# Minibinder design against a Burkholderia DUF4259 domain-containing protein

Target sequence: MGAWGFEPWGNDESVSWFAKFIKSCNLTMVKDSFDNFNEADEVKYEQIRAACYILQFLAKPYIWQQDEKNGDAKKLLERGVEILGNMINPPNSKWTFLEMWDSEDGIIGSVESQIFELKKCLSEWKA

Starting binder sequence: SQLKNYGRLMFGMVEEISDIADEHPDSERAQKAKAELEDYRELFRGYLNGDEDAEAEFKAEFGGEDHEAAVEFATYLLVLLPSLQREVRQ

The site on this Burkholderia DUF4259 protein was largely helical and hydrophobic. Helix 1 of the 90-residue binder lay against target residues Phe21 to Cys25, Phe57 and Tyr62 to Trp64, while helix 4 met the target's Trp9, Phe18, Ile22, Tyr53 and Phe57. All structures and binding changes here were predicted by computation, not measured. Each variant was built on the running best and compared with it.

Variant 1. Val71Gln replaced a helix 4 residue that grazed target Ile22 and Lys23. Predicted affinity was about the same, and the substitution was not kept. The glutamine rested against Ile22, suggesting that this position could accommodate a polar side chain.

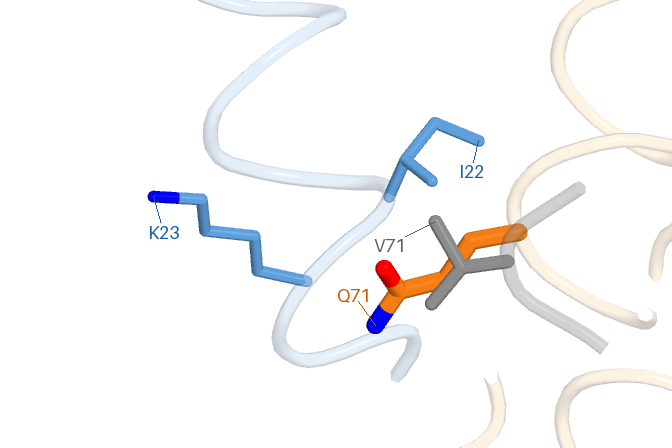
Val71Gln beside target Ile22 and Lys23, with the old side chain gray, the new one orange and target residues blue. The close-ups each come from a single predicted structure, whose polar contacts are dashed; only those that persist from model to model count as bonds in the text.

Variant 2. Tyr6Phe removed the hydroxyl from a helix 1 residue that hydrogen-bonded to the target backbone at Ile22 and Lys23 and touched Cys25. The variant ranked far lower and was dropped. It could not be placed reliably on the target, so the lost hydrogen bonding was only a possible cause.

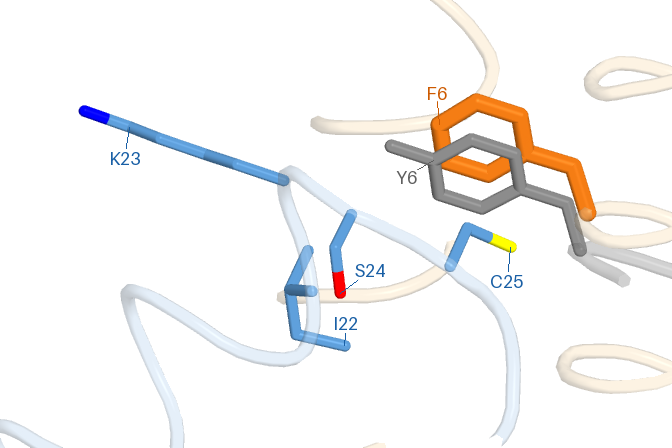
Tyr6Phe with target Ile22, Lys23, Ser24 and Cys25.

Variant 3. Gln2Arg, Tyr6Gln, Phe11Leu and Glu42Ala came together. In helix 1, Gln2 had bonded to the backbone of target Ser24, Tyr6 to that of Ile22 and Lys23, and Phe11 had covered Tyr62 and Ile63; Glu42 in helix 2 had no stable target contact. The ranking hardly moved, and the starting design remained the running best. Gln6 preserved the tyrosine's hydrogen bonds, Arg2 bonded to the Lys23 backbone instead, and Leu11 retained only Tyr62. Similar contacts may explain the similar rank.

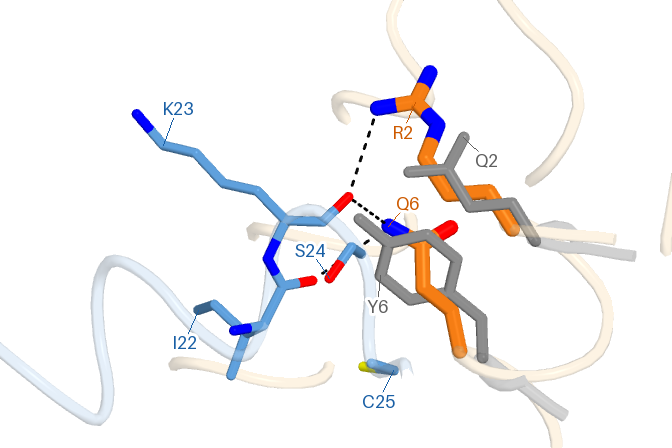
Tyr6Gln and Gln2Arg near target residues Ile22 to Cys25.

Variant 4. Phe11Ile exchanged the helix 1 ring lying on target Tyr62 and Ile63 for a branched aliphatic side chain. This was predicted to strengthen binding and became the running best. Ile11 kept both partners, while binder Glu16 gained contact with target Phe57 and binder Leu9 lost it. The smaller side chain may have let the helix settle more favorably.

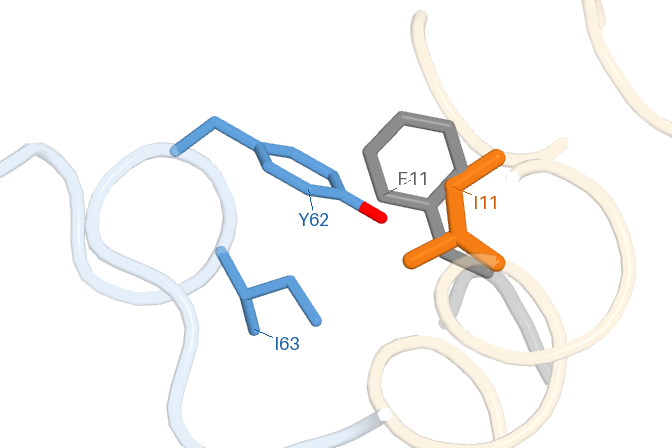
Phe11Ile against target Tyr62 and Ile63.

Variant 5. Leu9Lys put a charge in helix 1 where leucine had nestled against target Phe21, Cys25 and Ile54. Predicted affinity was far lower, and leucine stayed. No dependable complex emerged, probably because burying a charged amine among nonpolar side chains is costly.

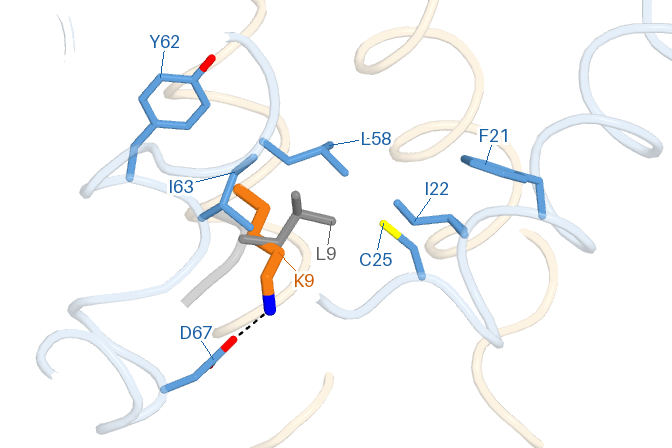
Leu9Lys among target residues including Phe21, Ile22, Cys25 and Leu58.

Variant 6. Val71Gln was tried on the Ile11 design, in which the valine sat against target Ile22. It ranked level with the running best and was not adopted. Gln71 now hydrogen-bonded to the backbone of target Lys23, but binder Glu16 came near the like-charged target Glu117, which may have offset any gain.

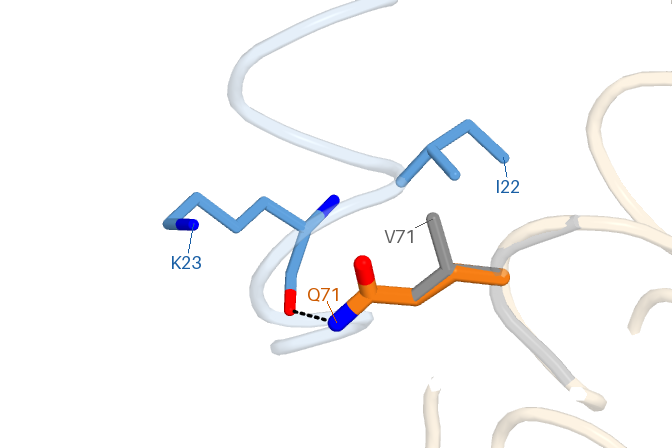
Val71Gln next to target Ile22 and Lys23.

Variant 7. Arg86Tyr altered a helix 4 residue that only brushed target Glu7. The substitution was expected to reduce affinity greatly and was discarded. The binding arrangement became uncertain. A positive charge near Glu7 may have been useful, though so faint a contact did not explain so large a drop.

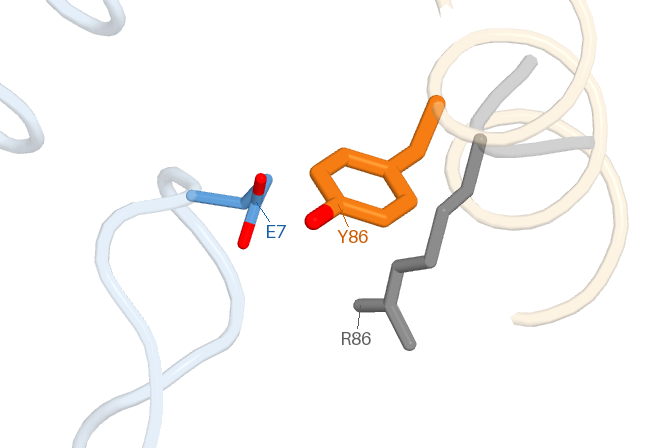
Arg86Tyr near target Glu7.

Variant 8. Gly12Glu in helix 1 was combined with Ala74Tyr, Gln85Val and Arg89Ala in helix 4. Gly12 had skimmed target Phe57, Tyr62 and Ile63, Ala74 had touched Ile22, Gln85 had hydrogen-bonded to Tyr53, and Arg89 had formed a salt bridge with Glu117. The set ranked far lower and was rejected, yielding no trustworthy complex. Crowding at the two small residues or the loss of polar contacts could have been responsible.

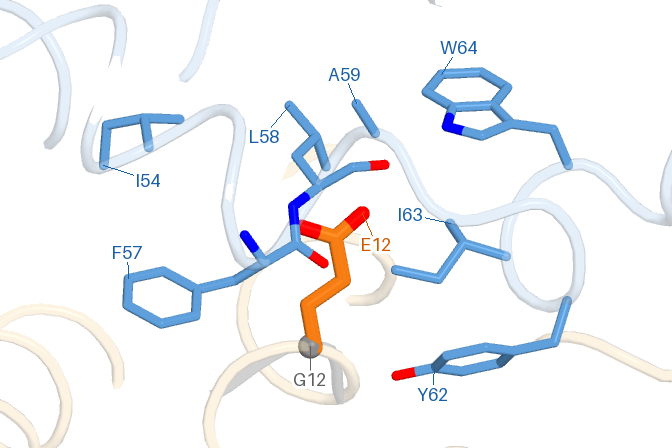
Gly12Glu, with the variant overlaid on the earlier design's pose, near target Phe57, Tyr62 and Ile63.

Variant 9. Tyr6Leu placed an aliphatic side chain where tyrosine had touched target Ile22 and Cys25 and bonded to the Ile22 and Lys23 backbone. It was predicted to weaken binding sharply, so tyrosine was retained. Leu6 reached only Cys25, and binder Asn5 and Leu9 both lost their hold on that cysteine. Disruption of these neighbors may have contributed.

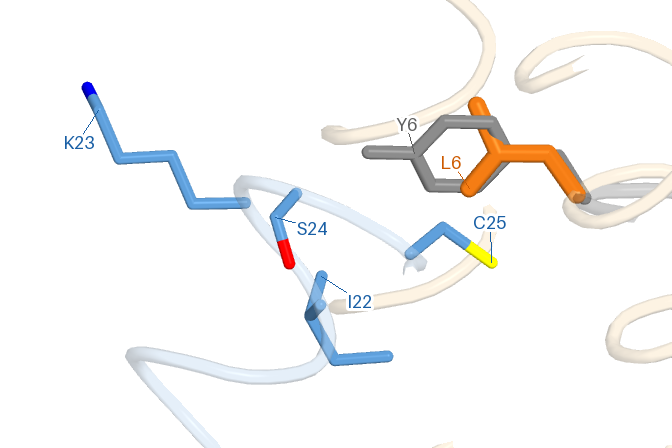
Tyr6Leu alongside target residues Ile22 to Cys25.

Variant 10. Lys32Glu and Glu38Lys changed helix 2 residues with no lasting target contact. With them, in helix 4, came Thr75Ala, at the fringe of target Ile22, and Leu78Phe, where leucine had met Phe18, Ile22 and Tyr53. Predicted affinity was essentially unchanged, and none was carried forward. Phe78 also reached target Ile54, and binder Glu23 paired with target Lys120. However, binder Leu9, Ile11 and Pro82 lost contact with Ile54, Tyr62 and Tyr53 respectively, so gains and losses may have cancelled.

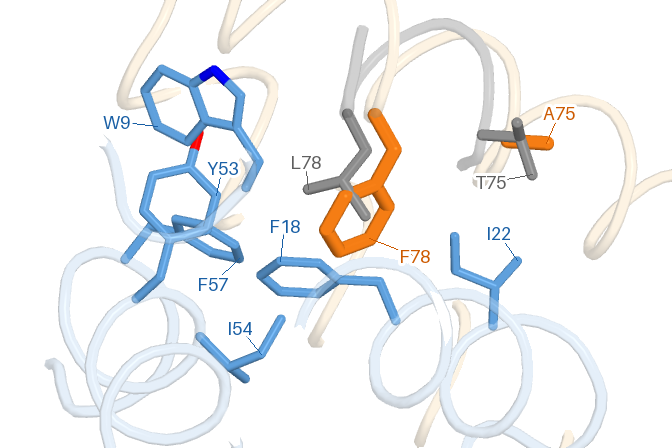
Leu78Phe and Thr75Ala with target Phe18, Ile22, Tyr53 and Ile54.

Variant 11. Arg8Gln shortened and neutralized a helix 1 side chain that lay along target Ile63 and Trp64. The variant ranked far below the running best and was set aside, with its position on the target unresolved. Arginine's length and flat, charged tip may have suited this surface; its salt bridge to target Asp67 in the starting design hinted that charge mattered too.

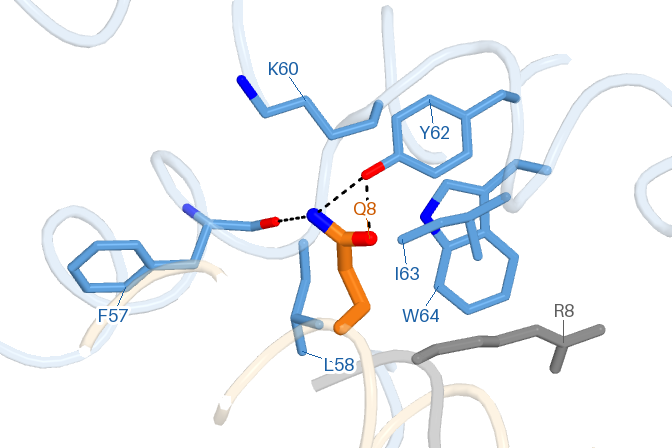
Arg8Gln beside target Tyr62, Ile63 and Trp64.

Variant 12. Tyr6Val put a short, branched residue in place of the tyrosine that contacted target Ile22, Lys23 and Cys25. Little change in affinity was expected, and the running best stood. Val6 touched only Cys25, and binder Gln2 and Asn5 lost their hydrogen bonds to the target backbone. The tyrosine's own hydrogen bonds therefore seemed dispensable. Unlike in variant 9, Asn5 and Leu9 stayed against Cys25, but the contacts did not fully explain why valine was tolerated when leucine and phenylalanine were not.

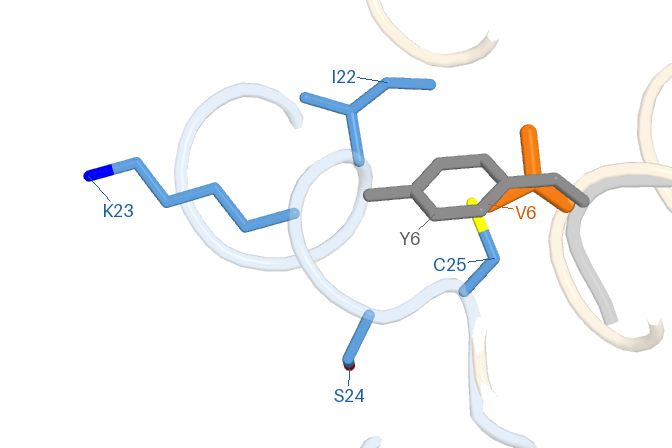
Tyr6Val facing target residues Ile22 to Cys25.

Variant 13. Glu16Phe replaced a helix 1 acid that leaned on target Phe57. The two designs ranked about equally, and Glu16 remained. The ring touched target Phe57 and Glu117, and binder Glu23 formed a salt bridge with target Lys120. Extra nonpolar surface apparently offered little beside a charged target residue.

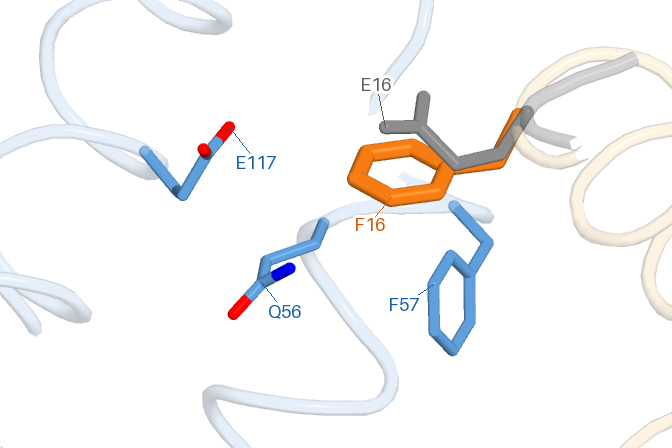
Glu16Phe with target Gln56, Phe57 and Glu117.

Variant 14. Asn5His, Tyr6Phe, Leu9Ile and Leu78Phe were introduced together. Asn5 had bonded to the backbone of target Cys25, Tyr6 to that of Ile22 and Lys23, Leu9 had contacted Phe21, Cys25 and Ile54, and Leu78 had met Phe18, Ile22 and Tyr53. Predicted affinity fell steeply, and the combination was dropped. No credible binding mode was found. Tyr6Phe alone had done the same in variant 2, so the other substitutions could not be judged.

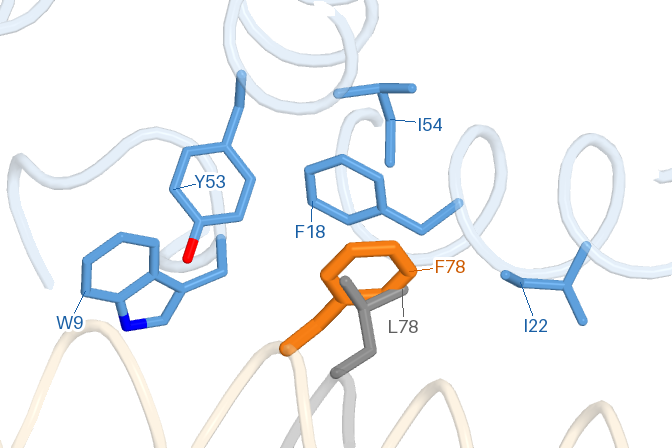
Leu78Phe near target Phe18, Ile22, Tyr53 and Ile54.

Variant 15. Glu16Lys in helix 1 accompanied Val71Ile, Pro82Gln and Gln85Glu in helix 4. Glu16 had touched target Phe57, Val71 had touched Ile22, Pro82 had rested on Trp9 and Tyr53, and Gln85 had hydrogen-bonded to Tyr53. The combination was expected to enhance affinity and became the running best. Lys16 formed a salt bridge with target Glu117, Ile71 extended to Lys23, and Gln82 kept only Trp9. Glu85 retained the Tyr53 bond while lying against Trp9 and Tyr53, and binder Arg89 paired with target Glu7. Better charge matching and the removal of a helix-straining proline were plausible reasons, but no substitution was tested alone.

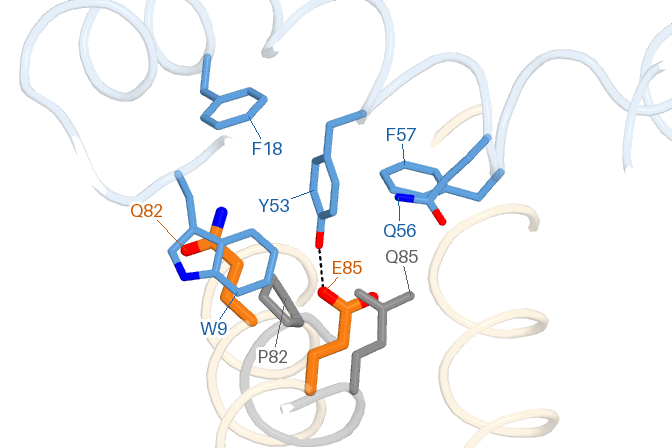
Gln85Glu and Pro82Gln with target Trp9, Tyr53 and Gln56.

Variant 16. Tyr6Val, Arg8Val, Gln82Met and Glu85Trp made four positions more hydrophobic. Tyr6 had bonded to the backbone of target Ile22 and Lys23, Arg8 had contacted Ile63, Trp64 and Asp67, Gln82 had touched Trp9, and Glu85 had met Trp9 and bonded to Tyr53. The variant ranked far lower and was not kept. Its placement was unreliable. Losing Arg8 was a likely contributor, given variant 11, although the bulky tryptophan could also have interfered.

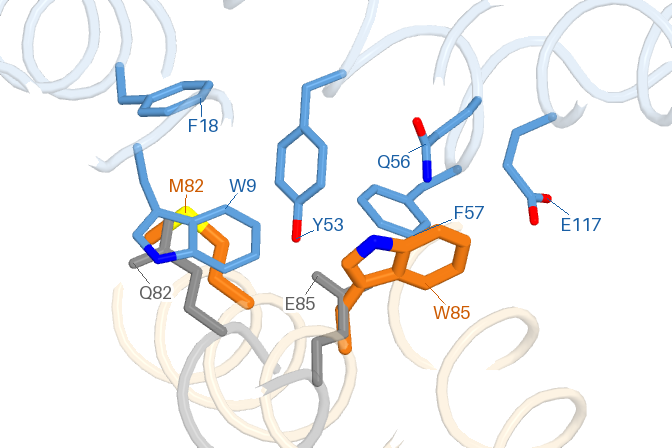
Glu85Trp and Gln82Met near target Trp9, Tyr53 and Phe57.

Variant 17. Leu48Trp enlarged a helix 2 residue that scarcely reached target Ile63. Predicted affinity was lower, and leucine was kept. Trp48 lay against Ile63 and hydrogen-bonded to the backbone of target Tyr62, while binder Glu85 gained a bond to target Gln56. These added contacts did not explain the decline.

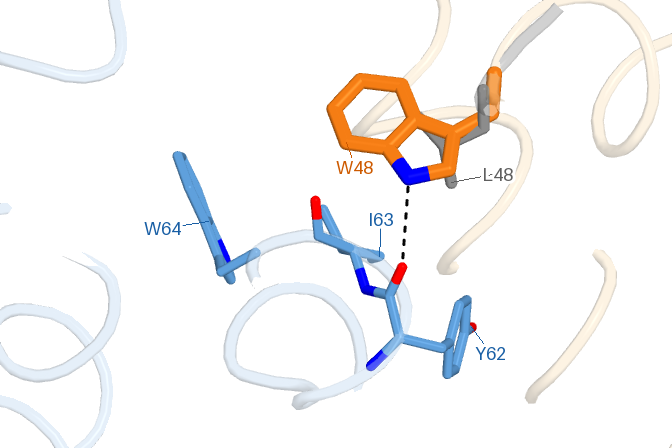
Leu48Trp beside target Tyr62, Ile63 and Trp64.

The best design overall was variant 15, carrying Phe11Ile, Glu16Lys, Val71Ile, Pro82Gln and Gln85Glu. It ranked far higher than the starting design, and its interface was predicted with confidence.

Final binder sequence: SQLKNYGRLMIGMVEKISDIADEHPDSERAQKAKAELEDYRELFRGYLNGDEDAEAEFKAEFGGEDHEAAIEFATYLLVLLQSLEREVRQ

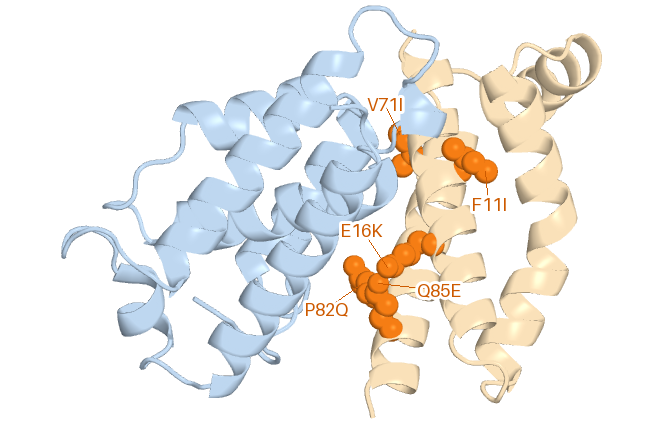
The final complex, with the target pale blue, the binder pale orange and side chains that differ from the start as orange spheres.

The predictions favored a hydrophobic center on the binder: Leu9 against target Phe21, Cys25 and Ile54, the compact Ile11 on Tyr62 and Ile63, Met13 and Leu81 on Phe57, and Leu78 on Phe18. Around it, they favored Arg8 along target Ile63 and Trp64, with Gln2, Asn5 and Tyr6 bonding to the target backbone from Ile22 to Cys25, although position 6 also tolerated valine and, in combination, glutamine. Lys16 facing target Glu117, Ile71 on Ile22 and Lys23, and Gln82 and Glu85 by Trp9 and Tyr53 were supported only as a group. The substitutions to avoid, by these predictions, were lysine at binder position 9, phenylalanine or leucine at 6, glutamine at 8, tyrosine at 86 and tryptophan at 48.